Antibody variants against a DUF5659 domain-containing protein from Limosilactobacillus

The surface this antibody Fv covers on the Limosilactobacillus DUF5659 domain-containing protein takes in a strand, a loop and one face of a helix. The helix presents aromatic and basic side chains, while the loop alternates leucines with aspartates. All structures and outcomes here are computed, not measured, and real binding may differ.

Target sequence: MNTATLKALQNWLHGRGYILEQGDSQLILKYHGKERAVITSPDRYQVKDLDLDFNDWVEFNKCIRNIRHYLASND

Starting antibody: VH: QVQLVQSGAEVKKPGASVKVSCKGSGYTDTGDLYHWVRQAPGQRLEWIGEIDAEDGDTDYNQKFKGRVTLTVDISASTAYMELSSLRSEDTAVYYCARAALSDDSSTYGLVWGQGTLVTVSS VL: DVVMTQSPLSLPVTPGEPASISCRSSQSDLESDDSIFANWYLQKPGQSPQLLIYGFSKRFSGVPDRFSGSGSGTDFTLKISRVEAEDVGVYYCMQEGKDHGTFGQGTKVEIK

The predicted pose of the binder on its target:
Amino acid sequence: MNTATLKALQNWLHGRGYILEQGDSQLILKYHGKERAVITSPDRYQVKDLDLDFNDWVEFNKCIRNIRHYLASND
Amino acid sequence: QVQLVQSGAEVKKPGASVKVSCKGSGYTDTGDLYHWVRQAPGQRLEWIGEIDAEDGDTDYNQKFKGRVTLTVDISASTAYMELSSLRSEDTAVYYCARAALSDDSSTYGLVWGQGTLVTVSS
Amino acid sequence: DVVMTQSPLSLPVTPGEPASISCRSSQSDLESDDSIFANWYLQKPGQSPQLLIYGFSKRFSGVPDRFSGSGSGTDFTLKISRVEAEDVGVYYCMQEGKDHGTFGQGTKVEIK
Repeated sequence: MNTATLKALQNWLHGRGYILEQGDSQLILKYHGKERAVITSPDRYQVKDLDLDFNDWVEFNKCIRNIRHYLASND
Repeated sequence: QVQLVQSGAEVKKPGASVKVSCKGSGYTDTGDLYHWVRQAPGQRLEWIGEIDAEDGDTDYNQKFKGRVTLTVDISASTAYMELSSLRSEDTAVYYCARAALSDDSSTYGLVWGQGTLVTVSS
Repeated sequence: DVVMTQSPLSLPVTPGEPASISCRSSQSDLESDDSIFANWYLQKPGQSPQLLIYGFSKRFSGVPDRFSGSGSGTDFTLKISRVEAEDVGVYYCMQEGKDHGTFGQGTKVEIK
């Protein structure tokens, strides 16, 4: 599965306007320069600054879901 | 006008399986999550699981893991929930729900099917 | 393993008066960095559930502004500033985020 690489995930996210940055022990999800989430494991993440209409909320949650599943597949 | 139309009521015996369908119409995009929820008579809503139509990836409520299978036929715009090893406690109305990502301005957002009653009795 | 506990379970109201429903997640969190959200649904008699509030406090499209949601940590609240007759039904909270997928018991709102 090509979804197993960080680069493939980053490209998928970029197509949705999101940038996923790799930190020391975490991934940082950004939208237009703002952190929207910090993800440390499939089951451990913080969501930040959620003033999203419903369609953007759905898209954001799909992005989080795919990041969580990438991490679960690469443990 | 996004719509989800579910298959009709089912009567099953304990130990059997049931497969409920959920056919969507009125959107231009089928790459979204389908959620399944049930409600036993007089009981709370209970989340069963979800499936991403884009890649078939699923998340299941642990209570149902091993007994439930969610699938999507993208070409038919139809999601399916199959529940096996039925017990009387599985008697409930089963709902599908989907967030629509289309540009249909009148009914976009979270859309629920009408529900499917599954009765499990001997 | 998460349990969402609603209070009250039955809420008779007089039209025009406010109403408040609370919901608490059993998720233990001594050092939590995890985000926990509550979505709120209304199931009117004989109907499928409908979304009211998502992502803590955001009203879904078409939901009147008399509905508001709030939360802190594991405690969440739905408020109706002035109850109307059409607001009767069963209100459910549902946890989203970590360990999502659990609904509360429901709060039956009815006109007294």

Numbering is sequential along each chain and follows no antibody scheme. Each variant is built on the incumbent, the best design so far, and compared with it.

Does light-chain G97F leave binding unchanged?

Prediction: Yes, essentially unchanged, and the starting design remains the incumbent. The CDR-L3 glycine only grazes target Y45. Phenylalanine makes a backbone hydrogen bond to that residue and rests against target Y45, W57, F60 and N61. There seems to be room for a ring here, but the added contact brings no clear benefit.

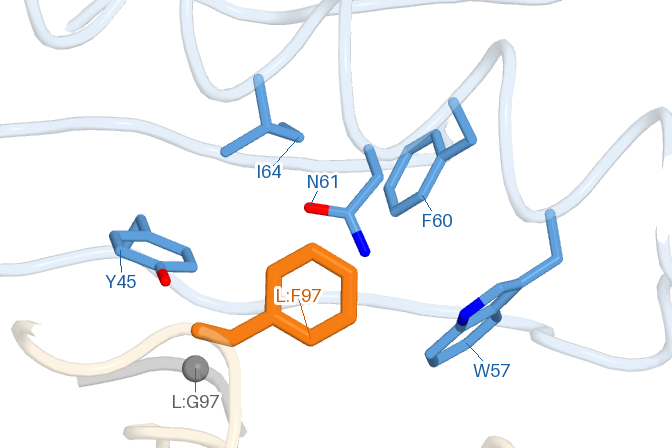
Light-chain G97F, with the old residue in gray, the new one in orange, and target Y45, W57, F60, N61 and I64 in blue. Here and below, any dashes link polar atoms that lie close in one sampled model; the description keeps to bonds found in a majority of the models.

Evaluate light-chain Y54T with light-chain G97L: better binder, worse binder, or equivalent?

Prediction: A far worse binder. The framework tyrosine hydrogen-bonds to the backbone of target L52 and F54 and lies against target D53, F54 and W57. The variant cannot be placed reliably on the target, so its contacts are unknown. Since position 97 tolerates phenylalanine, losing the tyrosine is the likelier cause, though the pair does not isolate it.

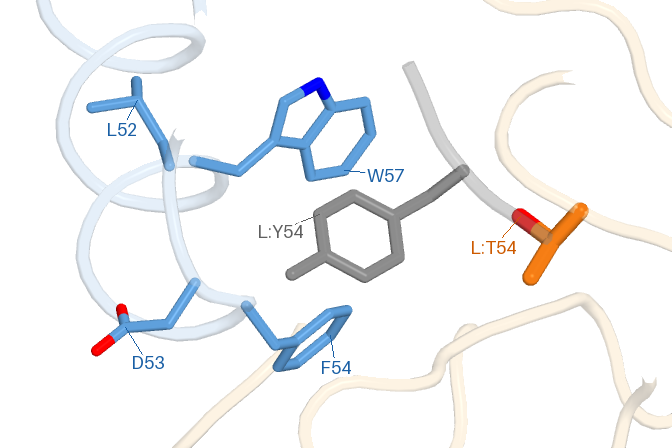
Light-chain Y54T beside target L52, D53, F54 and W57.

Assume light-chain E96Q is introduced. Is binding to the target predicted to drop?

Prediction: No, it is predicted to rise, and this variant becomes the incumbent. The CDR-L3 glutamate hardly reaches target W57 and N61, whereas glutamine hydrogen-bonds to N61. An amide of similar size probably suits this spot because it can both donate and accept hydrogen bonds without bringing a charge into the interface.

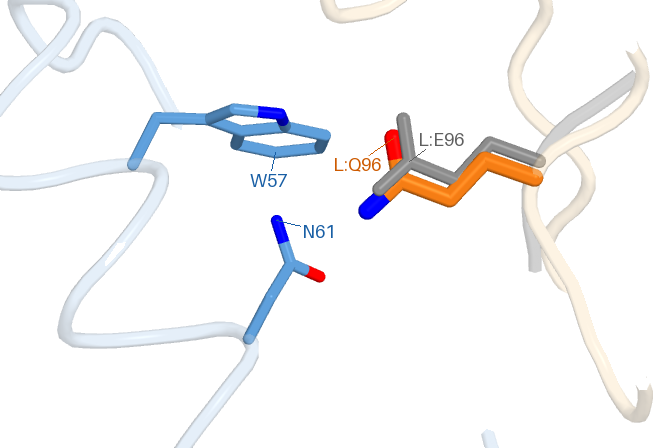
Light-chain E96Q with target W57 and N61.

Would one anticipate the heavy-chain G109I variant to bind less well than the incumbent?

Prediction: No, comparable binding is anticipated, and the incumbent stays. The CDR-H3 glycine brushes target F54 and N55, and isoleucine finds no lasting contact despite its larger hydrophobic surface. Elsewhere, light-chain G97 loses a backbone hydrogen bond to target Y45.

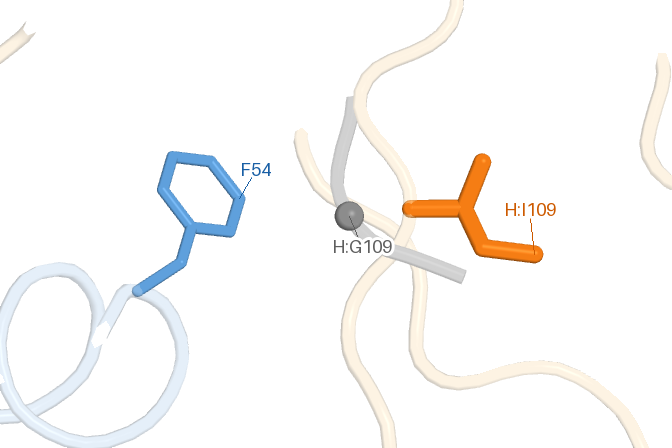
Heavy-chain G109I near target F54.

Does heavy-chain E50Y with light-chain E31Y leave binding unchanged?

Prediction: No, computed binding goes down, and neither mutation is kept. In CDR-H2, E50 forms a salt bridge with target R65, which tyrosine can only lean against. Position 31 in CDR-L1 touches target R44 both before and after. The lost charge pair is a plausible cause, although the hydrogen bond from light-chain Q96 to target N61 also disappears.

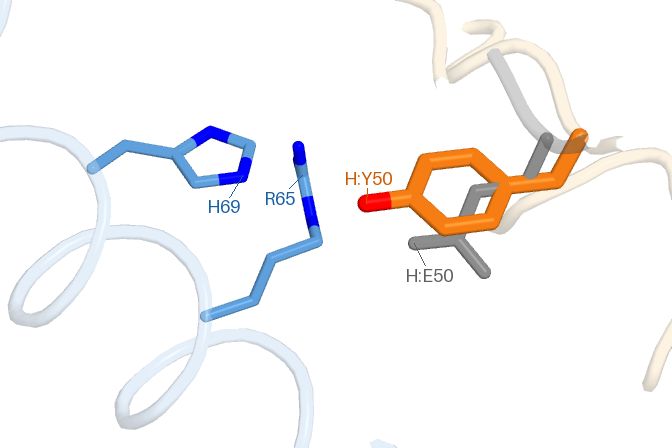
Heavy-chain E50Y with target R65 and H69.

Evaluate heavy-chain L33Y with light-chain K58S: better binder, worse binder, or equivalent?

Prediction: A worse binder, so the incumbent holds. Either side chain at CDR-H1 position 33 rests on target R65. In CDR-L2, serine exchanges the lysine's salt bridge with target D51 for a hydrogen bond to the backbone of target L52. Heavy-chain salt bridges to target R65 and R16 also break. Poorer charge pairing may explain the result, and either mutation could contribute.

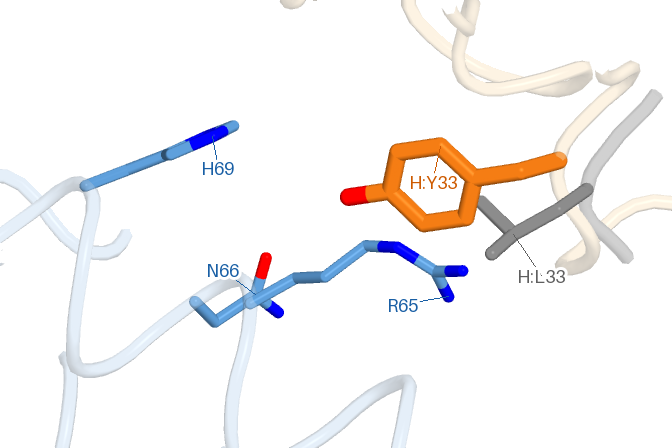
Heavy-chain L33Y beside target R65, N66 and H69.

Assume light-chain E31Y and S35W are introduced together. Is binding predicted to drop?

Prediction: Yes, it is predicted to drop, and both are set aside. In CDR-L1, S35 fits closely along the target strand, hydrogen-bonding to the backbone of Y45 and V47. Tryptophan loses those bonds and simply lies against target Y45, while position 31 gives up target R44 for a faint contact with Q46. The bulky indole may keep the loop from approaching the strand.

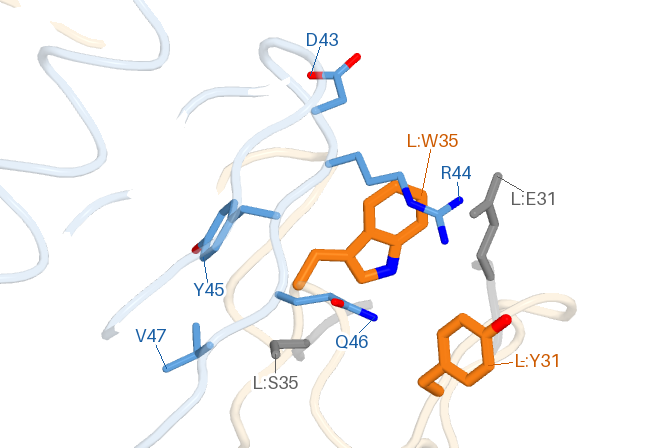
Light-chain S35W and E31Y with target D43, R44, Y45, Q46 and V47.

Would one anticipate the variant with light-chain F60L and D99R to bind less well than the incumbent?

Prediction: No, one would anticipate better binding, and both mutations are carried forward. Leucine in CDR-L2 preserves the phenylalanine's contact with target F54. In CDR-L3, the aspartate has no stable partner, but arginine reaches target D43. Swapping a negative charge for a positive one near that acid plausibly helps, although the two mutations are not assessed separately.

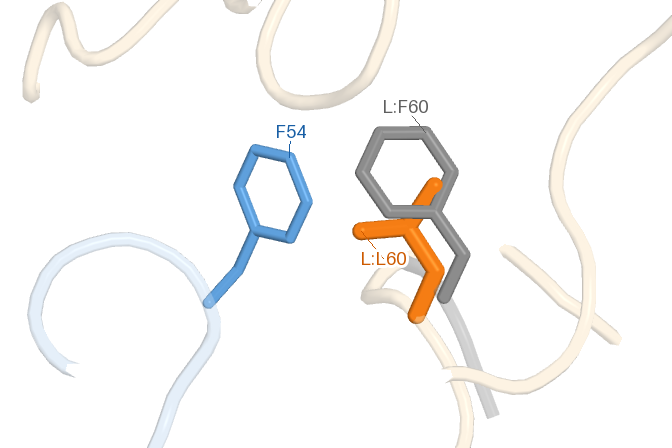
Light-chain F60L beside target F54.

Does light-chain G55L leave binding unchanged?

Prediction: Yes, modelled binding is about the same, so glycine stays. This CDR-L2 position goes from skimming target W57 to nestling among target L50, L52 and W57. Meanwhile, light-chain F37 loses contact with target W57, and light-chain D33 loses its salt bridge to target R44. The gains and losses may cancel.

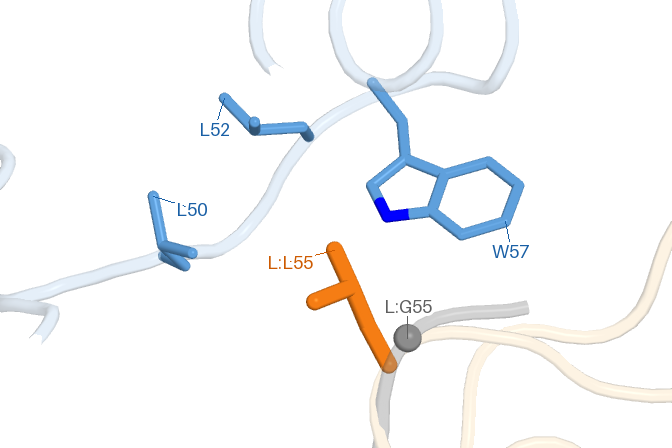
Light-chain G55L with target L50, L52 and W57.

Evaluate light-chain D33E: better binder, worse binder, or equivalent?

Prediction: Equivalent, leaving the incumbent in place. The CDR-L1 aspartate forms a salt bridge with target R44, while the longer glutamate instead makes a backbone hydrogen bond to target Q46. This particular charge pair appears to be replaceable.

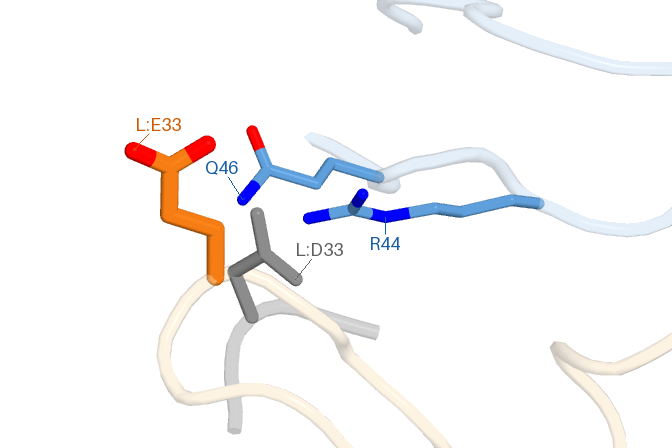
Light-chain D33E near target R44 and Q46.

Assume light-chain F56L and K98Y are introduced. Is binding predicted to drop?

Prediction: No, it is predicted to rise, and both join the incumbent. In CDR-L2, leucine meets target L50 where phenylalanine has no consistent contact. In CDR-L3, tyrosine lies against target D43 and R44, replacing a lysine that scarcely engages. Its neighbours, light-chain G97 and R99, now bond backbone to backbone with target Y45 and D43, respectively. Both the hydrophobic contact and the closer pairing with the strand may contribute.

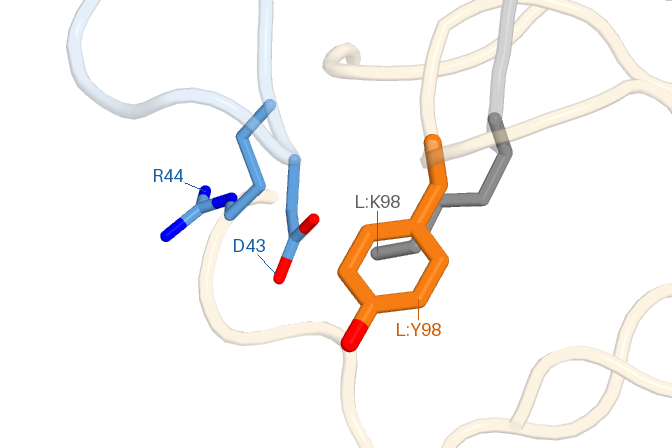
Light-chain K98Y beside target D43 and R44.

Would one anticipate the variant with light-chain S32Q and R99V to bind less well than the incumbent?

Prediction: Yes, weaker binding is anticipated, and the pair is discarded. R99 holds target D43 through both a salt bridge and a backbone hydrogen bond, whereas valine only brushes target D43 and R68. In CDR-L1, glutamine loses the serine's marginal contacts with target R44 and Q46. Light-chain G97 also loses its backbone pairing with target Y45, suggesting that CDR-L3 loosens from the strand.

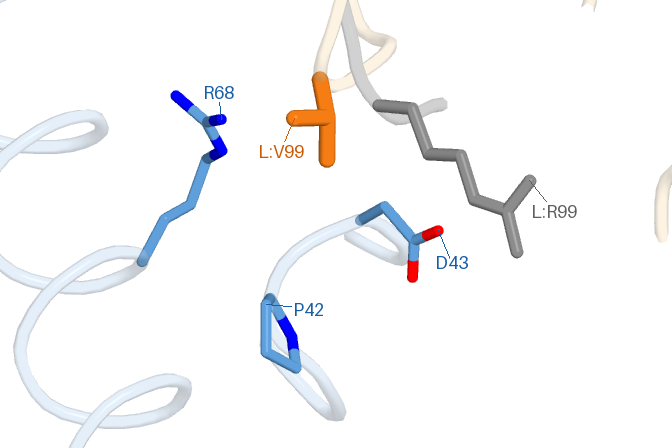
Light-chain R99V with target P42, D43 and R68.

Does heavy-chain D52W with heavy-chain Y108N leave binding unchanged?

Prediction: No, binding is expected to go down, and the incumbent stands. Tryptophan in CDR-H2 spreads across target V58, K62 and R65 but gives up the aspartate's salt bridge to K62. Heavy-chain G31 and E54 lose their bonds to that lysine too. In CDR-H3, asparagine forfeits the tyrosine's contact with target F54. The added bulk apparently cannot make up for these combined losses.

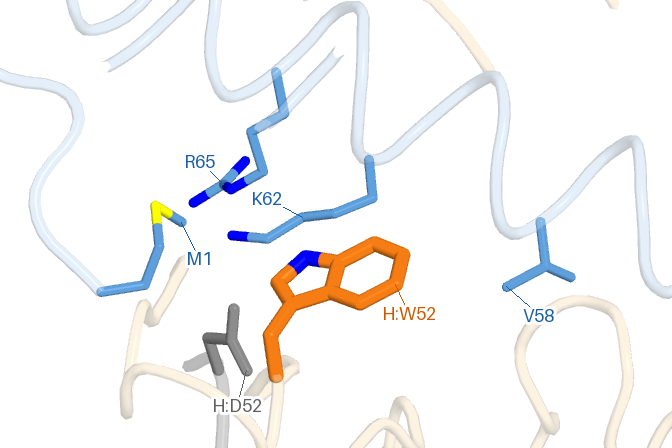
Heavy-chain D52W among target M1, V58, K62 and R65.

Evaluate light-chain S32Q with light-chain Y98V: better binder, worse binder, or equivalent?

Prediction: A worse binder, so neither is retained. The tyrosine covers target D43 and R44, while the shorter valine hardly reaches D43, and light-chain Q96 loses its hydrogen bond to target Y45. Glutamine at position 32 again finds no partner. The missing ring is a reasonable explanation, but S32Q appears in both valine variants and could carry part of the cost.

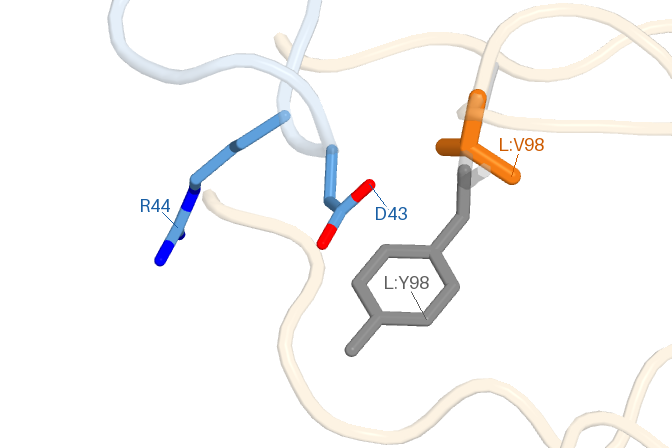
Light-chain Y98V beside target D43 and R44.

Assume heavy-chain D55I and light-chain K58V are introduced. Is binding predicted to drop?

Prediction: Yes, it is predicted to drop sharply, and the incumbent stays. In CDR-H2, isoleucine replaces a hydrogen bond to the backbone of target M1 with simple contact against target M1 and N66. Valine loses the lysine's salt bridge to target D51 and only skims target L50 and L52. Heavy-chain D52 also parts from target K62. Removing polar anchors on both chains at once may account for the size of the fall.

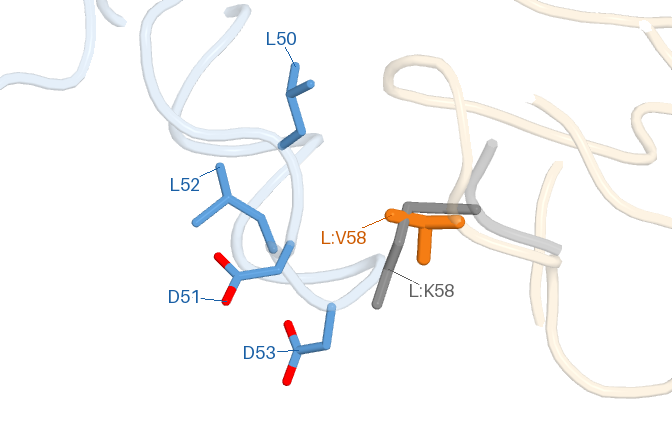
Light-chain K58V with target L50, D51, L52 and D53.

Would one anticipate the variant with heavy-chain G109W and light-chain E31W to bind less well than the incumbent?

Prediction: No, comparable binding is anticipated, and neither is adopted. Tryptophan at position 109, like isoleucine, makes no lasting contact, while the one at position 31 settles against target R44, which the glutamate only grazes. CDR-H3 gains some contacts with target N55 and loses others with target F54, N55 and V58, apparently an even trade.

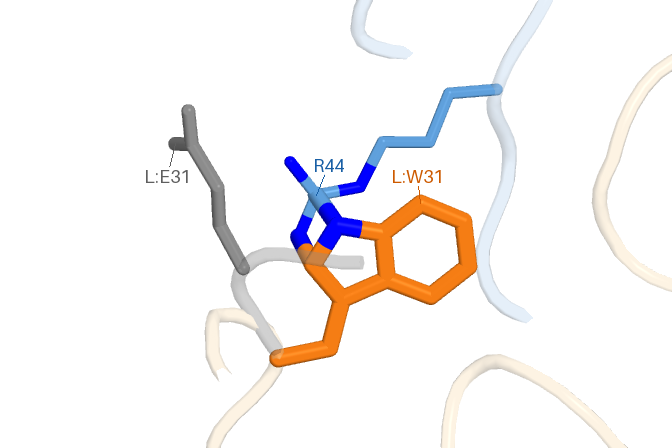
Light-chain E31W near target R44, with the old binder overlaid on the new pose.

The best design overall carries light-chain E96Q, F60L, D99R, F56L and K98Y. It is predicted to bind far better than the starting antibody, and its interface is modelled with confidence.

Final antibody: VH: QVQLVQSGAEVKKPGASVKVSCKGSGYTDTGDLYHWVRQAPGQRLEWIGEIDAEDGDTDYNQKFKGRVTLTVDISASTAYMELSSLRSEDTAVYYCARAALSDDSSTYGLVWGQGTLVTVSS VL: DVVMTQSPLSLPVTPGEPASISCRSSQSDLESDDSIFANWYLQKPGQSPQLLIYGLSKRLSGVPDRFSGSGSGTDFTLKISRVEAEDVGVYYCMQQGYRHGTFGQGTKVEIK

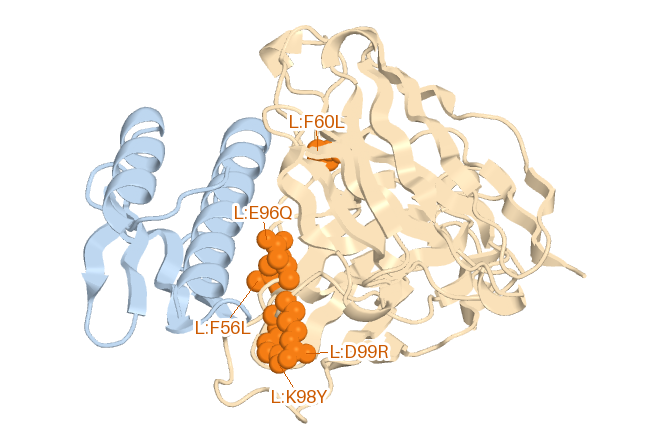
The whole final complex, with the target in pale blue, the binder in pale orange, and side chains that differ from the start as orange spheres.

Against the basic part of the target helix, the predictions favor an acidic CDR-H2: heavy-chain E50 and D57 pair with target R65, and heavy-chain D52 and E54 with target K62. Around target F54 and W57, they favor light-chain Y54, which offers both a ring and hydrogen bonding, supported by light-chain L60 and heavy-chain A99 and Y108. At the target loop, they favor light-chain L56 against target L50 and a positive light-chain K58 opposite target D51.

Along the target strand, the favored CDR-L3 has a neutral amide at light-chain 96, backbone pairing at 97, an aromatic ring at 98 and an arginine at 99 facing target D43. A small residue at light-chain 35 also appears to suit this edge. Of the retained mutations, only E96Q is assessed alone, so the other preferences are less certain.

The predictions argue against trading the charge pairs at target D43, D51, K62 and R65 for uncharged side chains, and against shrinking the contacting tyrosines, though this evidence comes from paired mutations. Extra bulk at light-chain 55 or 97, or at heavy-chain 109, is tolerated but brings no expected gain in binding.